# Reshaping a minibinder along a strand of LptC

A tyrosine sits at one end of the binding site on LptC, a lipopolysaccharide export protein from Gammaproteobacteria. Its strand continues through alternating greasy and polar residues, and the 67-residue starting binder pairs a strand of its own with it while laying a helix over the greasy side.

Target sequence: MSKRRWIGLLLIAVAALSWWLQRSAEPASQQVFEQMQHEPDYYMDEFELTSFNLAGKPAHKLYADNMKHYAHDGSVELERPHLVVFRDEDEFWDIRAESGRVLNGGETVLLQGEVIILRITSTSAEALQIYTSDLTVHPHVKYVETAAAVKIKDERGVTTAIGMRADLRQRRVALLSEVRGTYEPQSH

Starting binder: MSEEEPKYIARAKGYFEVENKNGRKVRVRVELYLDENGRVYVRATAEGAVPRRFVEAAAELLMLLAQ

Predicted structure:
Amino acid sequence: MSKRRWIGLLLIAVAALSWWLQRSAEPASQQVFEQMQHEPDYYMDEFELTSFNLAGKPAHKLYADNMKHYAHDGSVELERPHLVVFRDEDEFWDIRAESGRVLNGGETVLLQGEVIILRITSTSAEALQIYTSDLTVHPHVKYVETAAAVKIKDERGVTTAIGMRADLRQRRVALLSEVRGTYEPQSH
Amino acid sequence: MSEEEPKYIARAKGYFEVENKNGRKVRVRVELYLDENGRVYVRATAEGAVPRRFVEAAAELLMLLAQ
Repeated sequence: MSKRRWIGLLLIAVAALSWWLQRSAEPASQQVFEQMQHEPDYYMDEFELTSFNLAGKPAHKLYADNMKHYAHDGSVELERPHLVVFRDEDEFWDIRAESGRVLNGGETVLLQGEVIILRITSTSAEALQIYTSDLTVHPHVKYVETAAAVKIKDERGVTTAIGMRADLRQRRVALLSEVRGTYEPQSH
Repeated sequence: MSEEEPKYIARAKGYFEVENKNGRKVRVRVELYLDENGRVYVRATAEGAVPRRFVEAAAELLMLLAQ
């Protein structure tokens, strides 16, 4: 390799680096701020959020021991999230996890650790309990999925599986593999 | 007669820690309200303690749950 070609490549690299540094160069305070973008830009303790329906009554309530917002990707982390979804006057869903993360402007919600989903109604016949360890929620399309082990308890018995997909609008649940059921006889 | 309160579709509440002039951490109670036009209103016990980015992120959470 000739020295002229090596020098030319070096000059091109230096020019590209200088140009890149000028475009990327920011005041030291901005650089420190960008390096701290993996830290929350704000947080709330004892976080509580309520949304309301058209009648002015609560539709959803979300609680968390801590909420952290991250500026670089707009994500939100929740400690011990607890979501209550009101369906009717006498029906609500109670959803709890050890941690949660809201991604992509709320298109994806991850619930992690022990995840417990309860359907609470005025009658025990419609009660439902779902236990899993990781749950992905797509709120806009009301779709829920997990690849983890799932345990579903209702008045008819207990069902276990590996993996689940649920369409909450159509009230359809698909269990993906290793589906096992144990049913209790109906009372006579 | 007084003006009616703005109709709002979501509300968030929580505590935020700030340092006062003496270097001590103080808890500030914050309330955020989202109206049907997408405007966010802030009420705080310690005035001026809420960063704008906090308001923007809480508004995103409010809008997520209001859908």

All structures here are computed, and each change in binding reflects a model's assessment of the interface rather than a measurement. Each mutant is compared with the parent sequence, the best design up to that point. Mutations are always in the binder.

## 1. Glu17 to Phe and Arg53 to Met

Glu17 rests on target Tyr43, near the like charge of target Asp45, and Arg53 lies against target Phe33. Changing both is predicted to be deleterious. The model cannot place this mutant reliably, so the contacts offer no explanation.

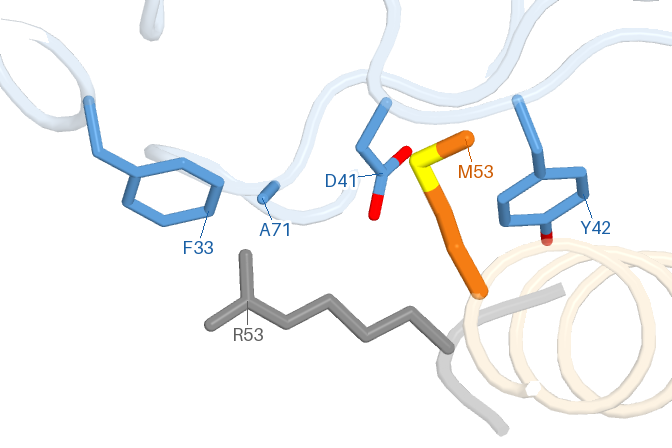
Arg53 to Met near target Phe33 and Tyr42, with the old side chain gray, the new one orange and target residues blue. Each close-up shows one of several predicted models, with close polar atoms joined by dashes; the text goes by what most predictions agree on, which may be fewer bonds.

## 2. Gly14 to His and Leu65 to Gln

Gly14 grazes target residues Met44 to Phe47. Leu65 leans on target Leu49 and Leu62, with backbone hydrogen bonds to target Ser51 and His60. The prediction is deleterious, with no dependable pose. Histidine may crowd the paired strands, or glutamine may suit the leucine patch poorly.

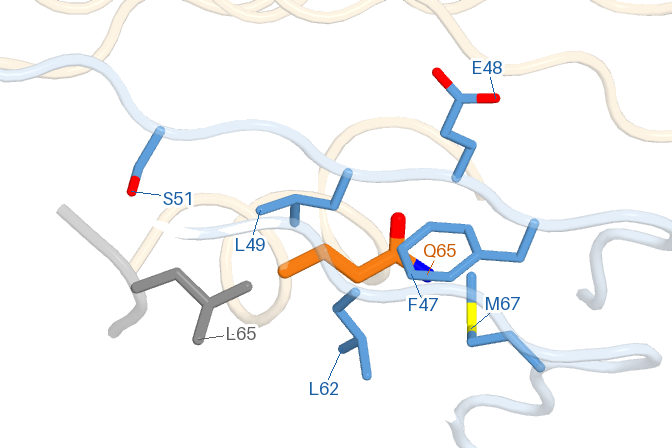
Leu65 to Gln near target Leu49, Ser51 and Leu62.

## 3. Tyr15 to His and Phe16 to Asp

Tyr15 pairs its backbone with target Asp45 and covers that residue and Glu46, while Phe16 contacts target Tyr42 and Tyr43. These mutations are predicted to be deleterious, and the binder's position becomes uncertain. An aspartate so near the acidic stretch is one plausible cause.

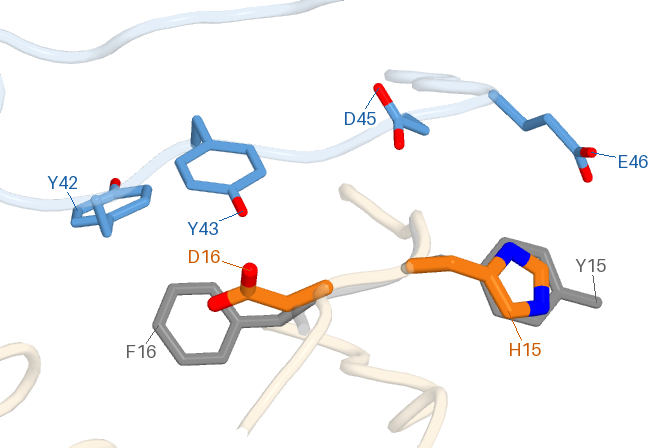
Tyr15 to His and Phe16 to Asp beside target Tyr42, Tyr43, Asp45 and Glu46.

## 4. Ala57 to Gly

Ala57, in the helix, touches target Tyr42 and His69, and its backbone hydrogen-bonds to that tyrosine. Removing its methyl group is predicted to be neutral, so the parent sequence stays. Gly57 keeps the hydrogen bond but loses the packing. The pose shifts, adding contacts with target Trp6 and Leu10 that may offset the loss.

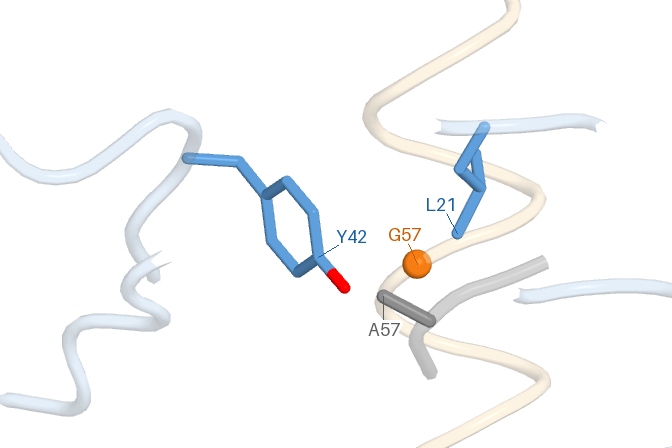
Ala57 to Gly near target Tyr42 and Leu21.

## 5. Lys13 to Tyr and Leu65 to His

Lys13 lies along target Glu48 and pairs with its backbone, while Leu65 sits on the target's leucine patch. The computed effect is deleterious, and no trustworthy pose emerges. The mutant gives up both a positive charge beside an acid and a greasy contact, and either could matter.

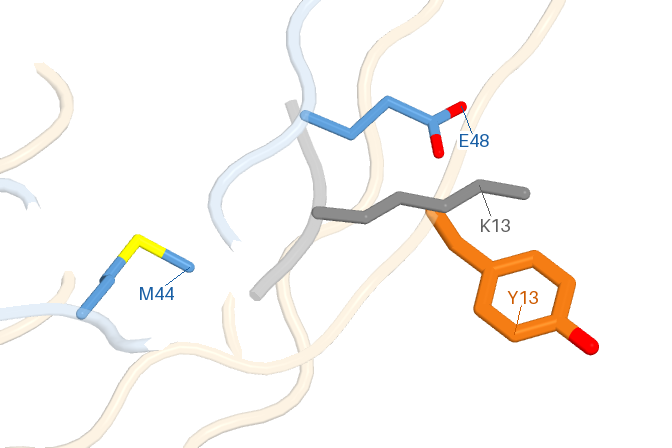
Lys13 to Tyr near target Met44 and Glu48.

## 6. Lys13 to Tyr and Glu17 to Leu

Here the lysine beside target Glu48 changes along with the glutamate on target Tyr43. This combination is predicted to be deleterious too, again without a reliable placement. Tyr13 is common to this mutant and the previous one, which casts suspicion on it without isolating it.

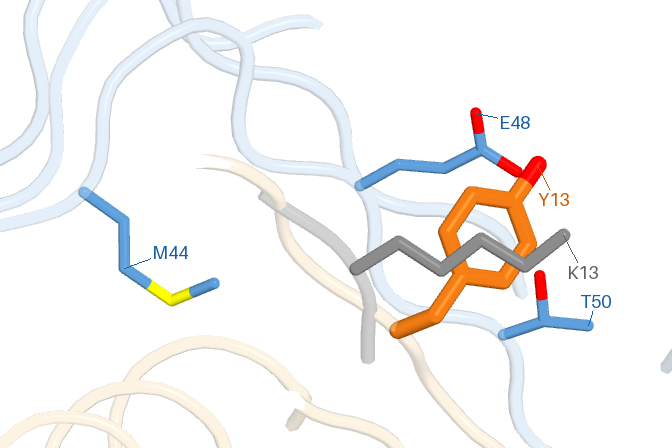
Lys13 to Tyr near target Glu48 and Thr50.

## 7. Phe16 to Ile

The ring of Phe16 lies against target Tyr42 and Tyr43. Isoleucine is predicted to be beneficial, and this mutant becomes the parent sequence. Ile16 only brushes target Tyr43 and Met44. Elsewhere, binder Leu65 gains contact with target Phe47, and binder Arg11 leaves target Phe52. The contacts do not readily explain the gain, though a β-branched residue may steady the strand.

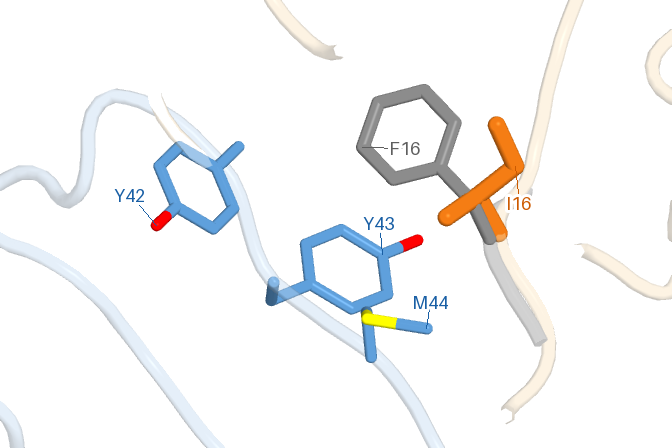
Phe16 to Ile beside target Tyr42, Tyr43 and Met44.

## 8. Ala10 to Asn and Val30 to Leu

Ala10 makes only glancing contact with target Thr50 to Phe52, as does Val30 with target Met44. Enlarging both is predicted to be deleterious. Asn10 reaches target Leu49 and hydrogen-bonds to target Ser51, and Leu30 meets target Met44. However, binder Ala12 and Leu62 come off Leu49, and binder Phe54 comes off Met44. The newcomers seem to displace existing packing.

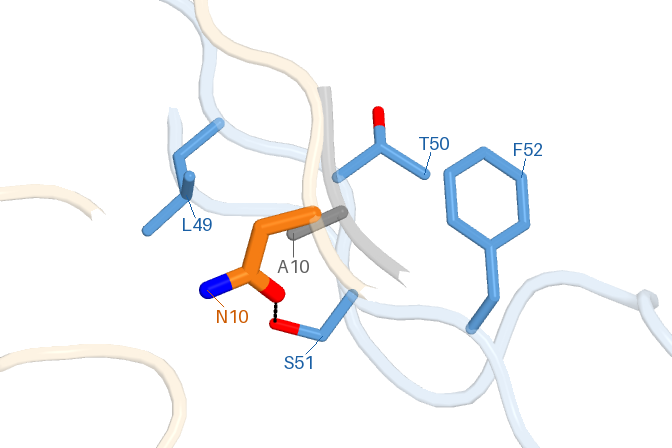
Ala10 to Asn beside target Leu49, Thr50, Ser51 and Phe52.

## 9. Arg11 to Leu

Arg11 pairs its backbone with target Thr50. This single mutation is predicted to be strongly deleterious, leaving no credible pose. Leucine could make the same backbone bonds, so the side chain probably matters: a long, positive one suits a face that carries target Glu48.

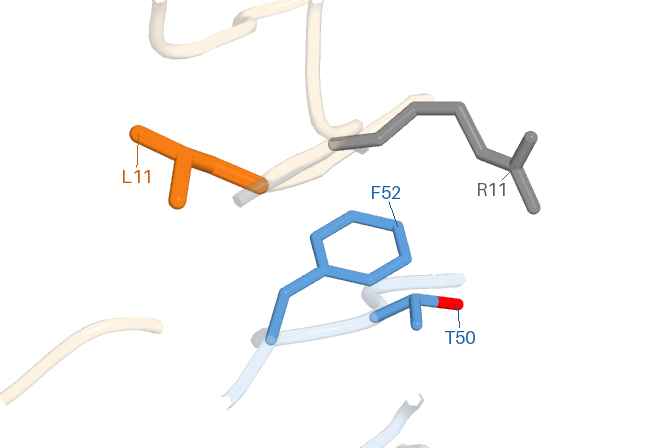
Arg11 to Leu near target Thr50 and Phe52.

## 10. Phe54 to Gly and Leu64 to Phe

Phe54 nestles against target Tyr42 and Met44, and Leu64 touches target Gly105. Together the mutations are predicted to be deleterious. The pose moves, Gly54 holds no lasting contact, and Phe64 only skims target Gly105 and Gly106. Binder Ile16 now reaches target Met44, but probably cannot make up for the missing ring.

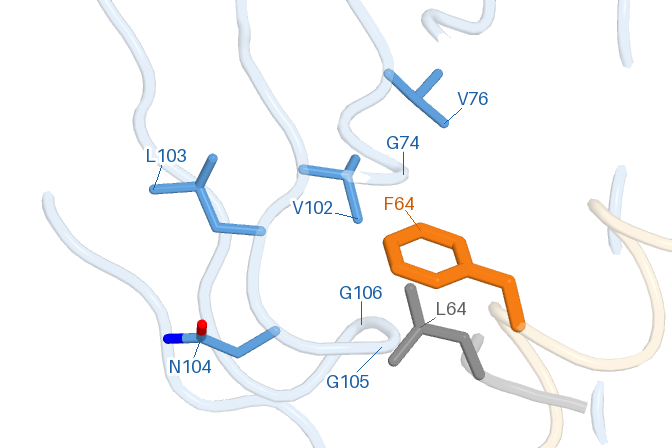
Leu64 to Phe near target Val76, Val102, Gly105 and Gly106.

## 11. Ala12 to Met and Ala44 to Lys

Ala12 contacts target Leu49, whereas binder Ala44, on the third strand, has no consistent contact with LptC. The pair is predicted to be strongly beneficial, and both mutations enter the parent sequence.

Met12 spans target Met44, Phe47 and Leu49, while Lys44 stays clear of the target. The helix contacts rearrange: binder Leu61 gains target His69, but binder Ala57 loses its hydrogen bond to target Tyr42, and binder Leu62 and Leu64 lose their packing. Filling the greasy patch is the likelier source of the gain, although neither mutation is tested alone.

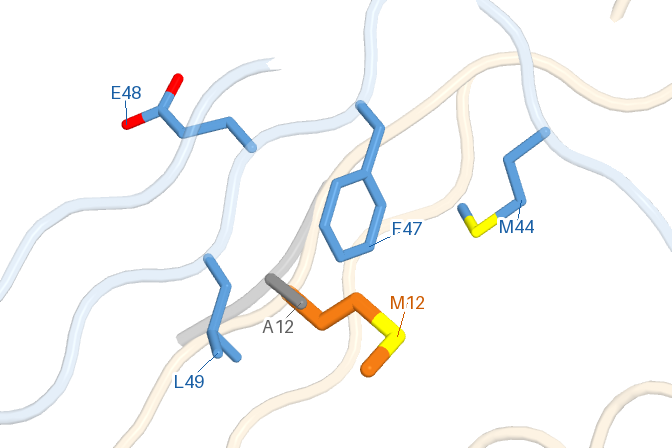
Ala12 to Met beside target Met44, Phe47 and Leu49.

## 12. Met12 to Phe and Glu17 to Asp

Met12 covers that greasy patch, and Glu17 now only grazes target Tyr43. The predicted effect is strongly deleterious. Phe12 touches the same residues as methionine, Asp17 hydrogen-bonds to target Tyr43, and binder Arg27 switches its salt bridge from target Glu46 to Asp45. These contacts hardly account for so large a drop. A rigid ring may fit poorly, or aspartate may weaken the strand.

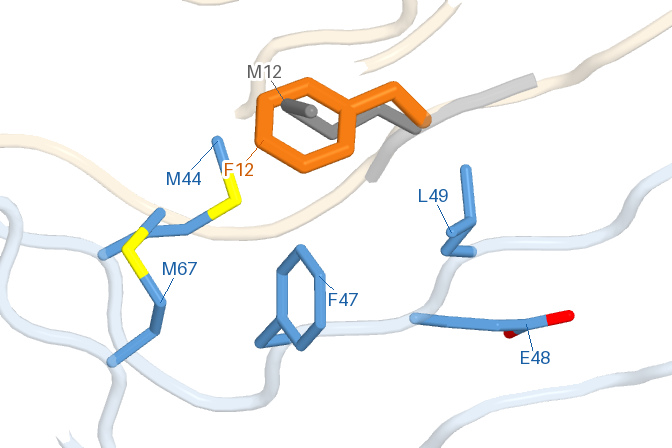
Met12 to Phe beside target Met44, Phe47, Leu49 and Met67.

## 13. Phe54 to Leu

Phe54 bridges target Tyr42 and Met44. On its own, leucine is predicted to be deleterious. It keeps the tyrosine but misses the methionine, and small gains at binder Ile16, Ala57 and Leu64 do not compensate. The ring's reach appears to be what this position needs.

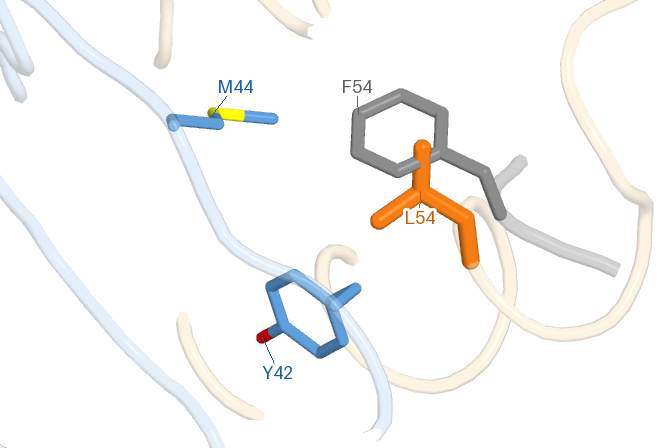
Phe54 to Leu beside target Tyr42 and Met44.

## 14. Arg11 to Lys and Met12 to Leu

In the current parent sequence, Arg11 forms a salt bridge with target Glu48 and lies on target Phe52, while Met12 fills the greasy patch. These conservative mutations are predicted to be deleterious. Lys11 keeps the backbone pairing and Phe52 contact but loses the salt bridge. Leu12 falls short of target Leu49, which binder Leu62 picks up, and the helix loses some packing on target Tyr42 and His69. Shorter reach at either position could be responsible.

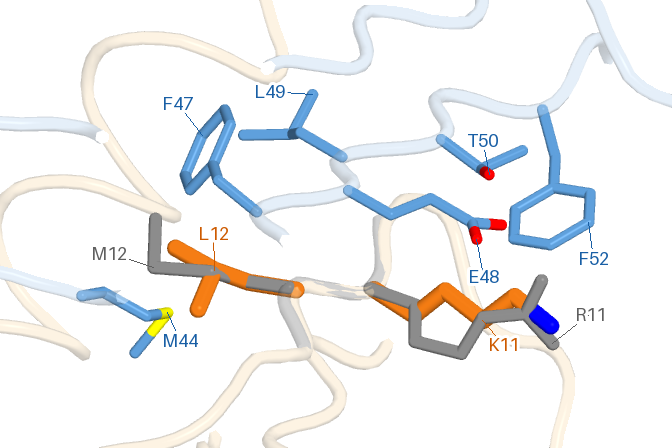
Arg11 to Lys and Met12 to Leu near target Met44, Phe47, Glu48, Leu49 and Phe52.

## 15. Phe54 to Met and Leu65 to Lys

Phe54 contacts target Tyr42 and Met44, and Leu65 rests on target Leu49. For this mutant the prediction is deleterious. Met54, like leucine before it, retains only the tyrosine, from which binder Ala58 slips away. Lys65 still touches Leu49, but brings a charge to a greasy surface. Both changes may contribute.

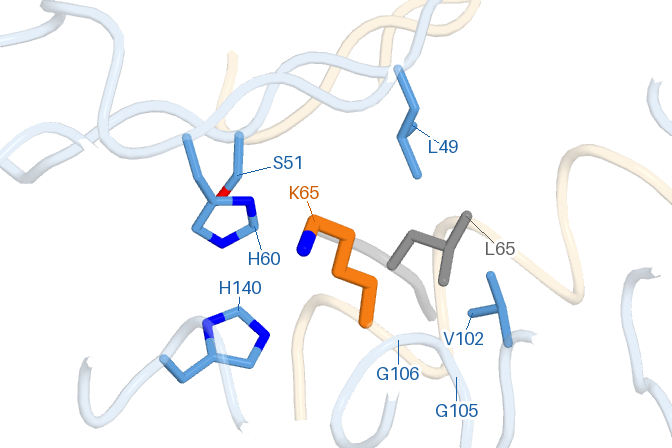
Leu65 to Lys near target Leu49, Ser51, His60 and His140.

## 16. Ala57 to Gly and Leu64 to Glu

Ala57 sits against target Tyr42, and Leu64 is now only just in reach of target Gly105. The combination is predicted to be beneficial, and both mutations are kept. Gly57 restores the backbone hydrogen bond to Tyr42, although binder Ala58 loses that ring. Glu64 settles against Gly105, and binder Glu17 gains a backbone hydrogen bond to target Tyr43. Glycine may let the helix approach the tyrosine, and glutamate may suit the exposed rim. Glycine alone was neutral in an earlier parent sequence, so the credit cannot be assigned.

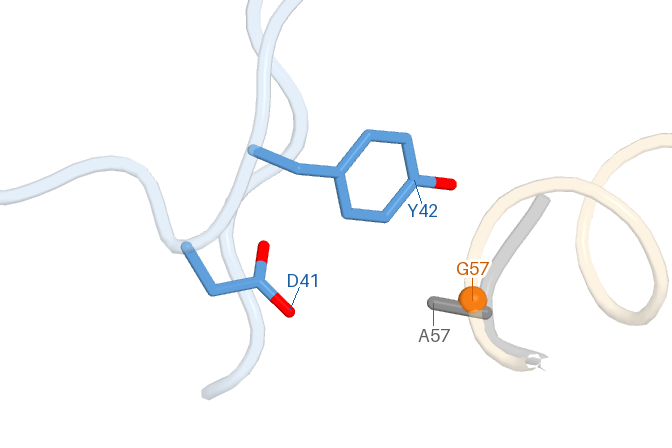
Ala57 to Gly beside target Asp41 and Tyr42.

## What the predictions favor

Mutant 16 is the best design overall, carrying Phe16 to Ile, Ala12 to Met, Ala44 to Lys, Ala57 to Gly and Leu64 to Glu. Its interface is modelled with confidence and is predicted to be far better than the starting one.

Final binder: MSEEEPKYIARMKGYIEVENKNGRKVRVRVELYLDENGRVYVRKTAEGAVPRRFVEGAAELLMELAQ

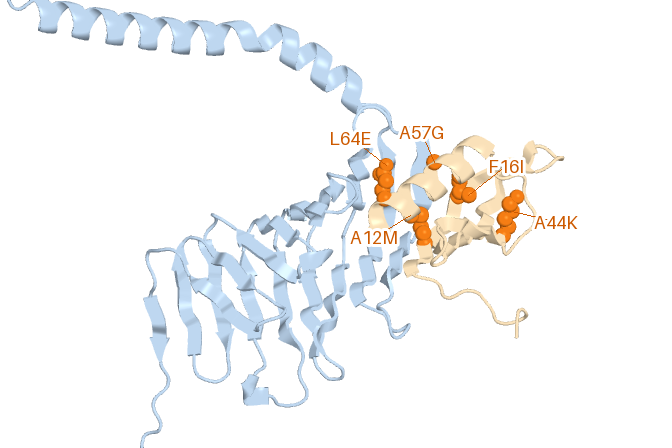
The final complex, with LptC pale blue, the binder pale orange and the mutated side chains as orange spheres.

The predictions favor a binder strand whose positions 9, 11, 13 and 15 pair with the backbone of target Phe52, Thr50, Glu48 and Asp45. On the polar face, they favor positive side chains near the target's acids: binder Arg11 and probably Lys13 by Glu48, with Arg27 by Glu46. On the greasy face, a long, flexible methionine at binder position 12 appears best for covering target Met44, Phe47 and Leu49, and isoleucine is preferred to phenylalanine at 16.

The binder helix does best with an aromatic ring at 54 spanning target Tyr42 and Met44, and its leucines at 61 and 65 remain on greasy surface. Glycine at 57 and glutamate at 64 are favored as a pair.

The clearest things to avoid are leucine at binder position 11 and a smaller side chain at 54. Polar residues at 65, tyrosine at 13 and extra bulk at 10 and 30 also look unfavorable, though the evidence comes only from double mutants.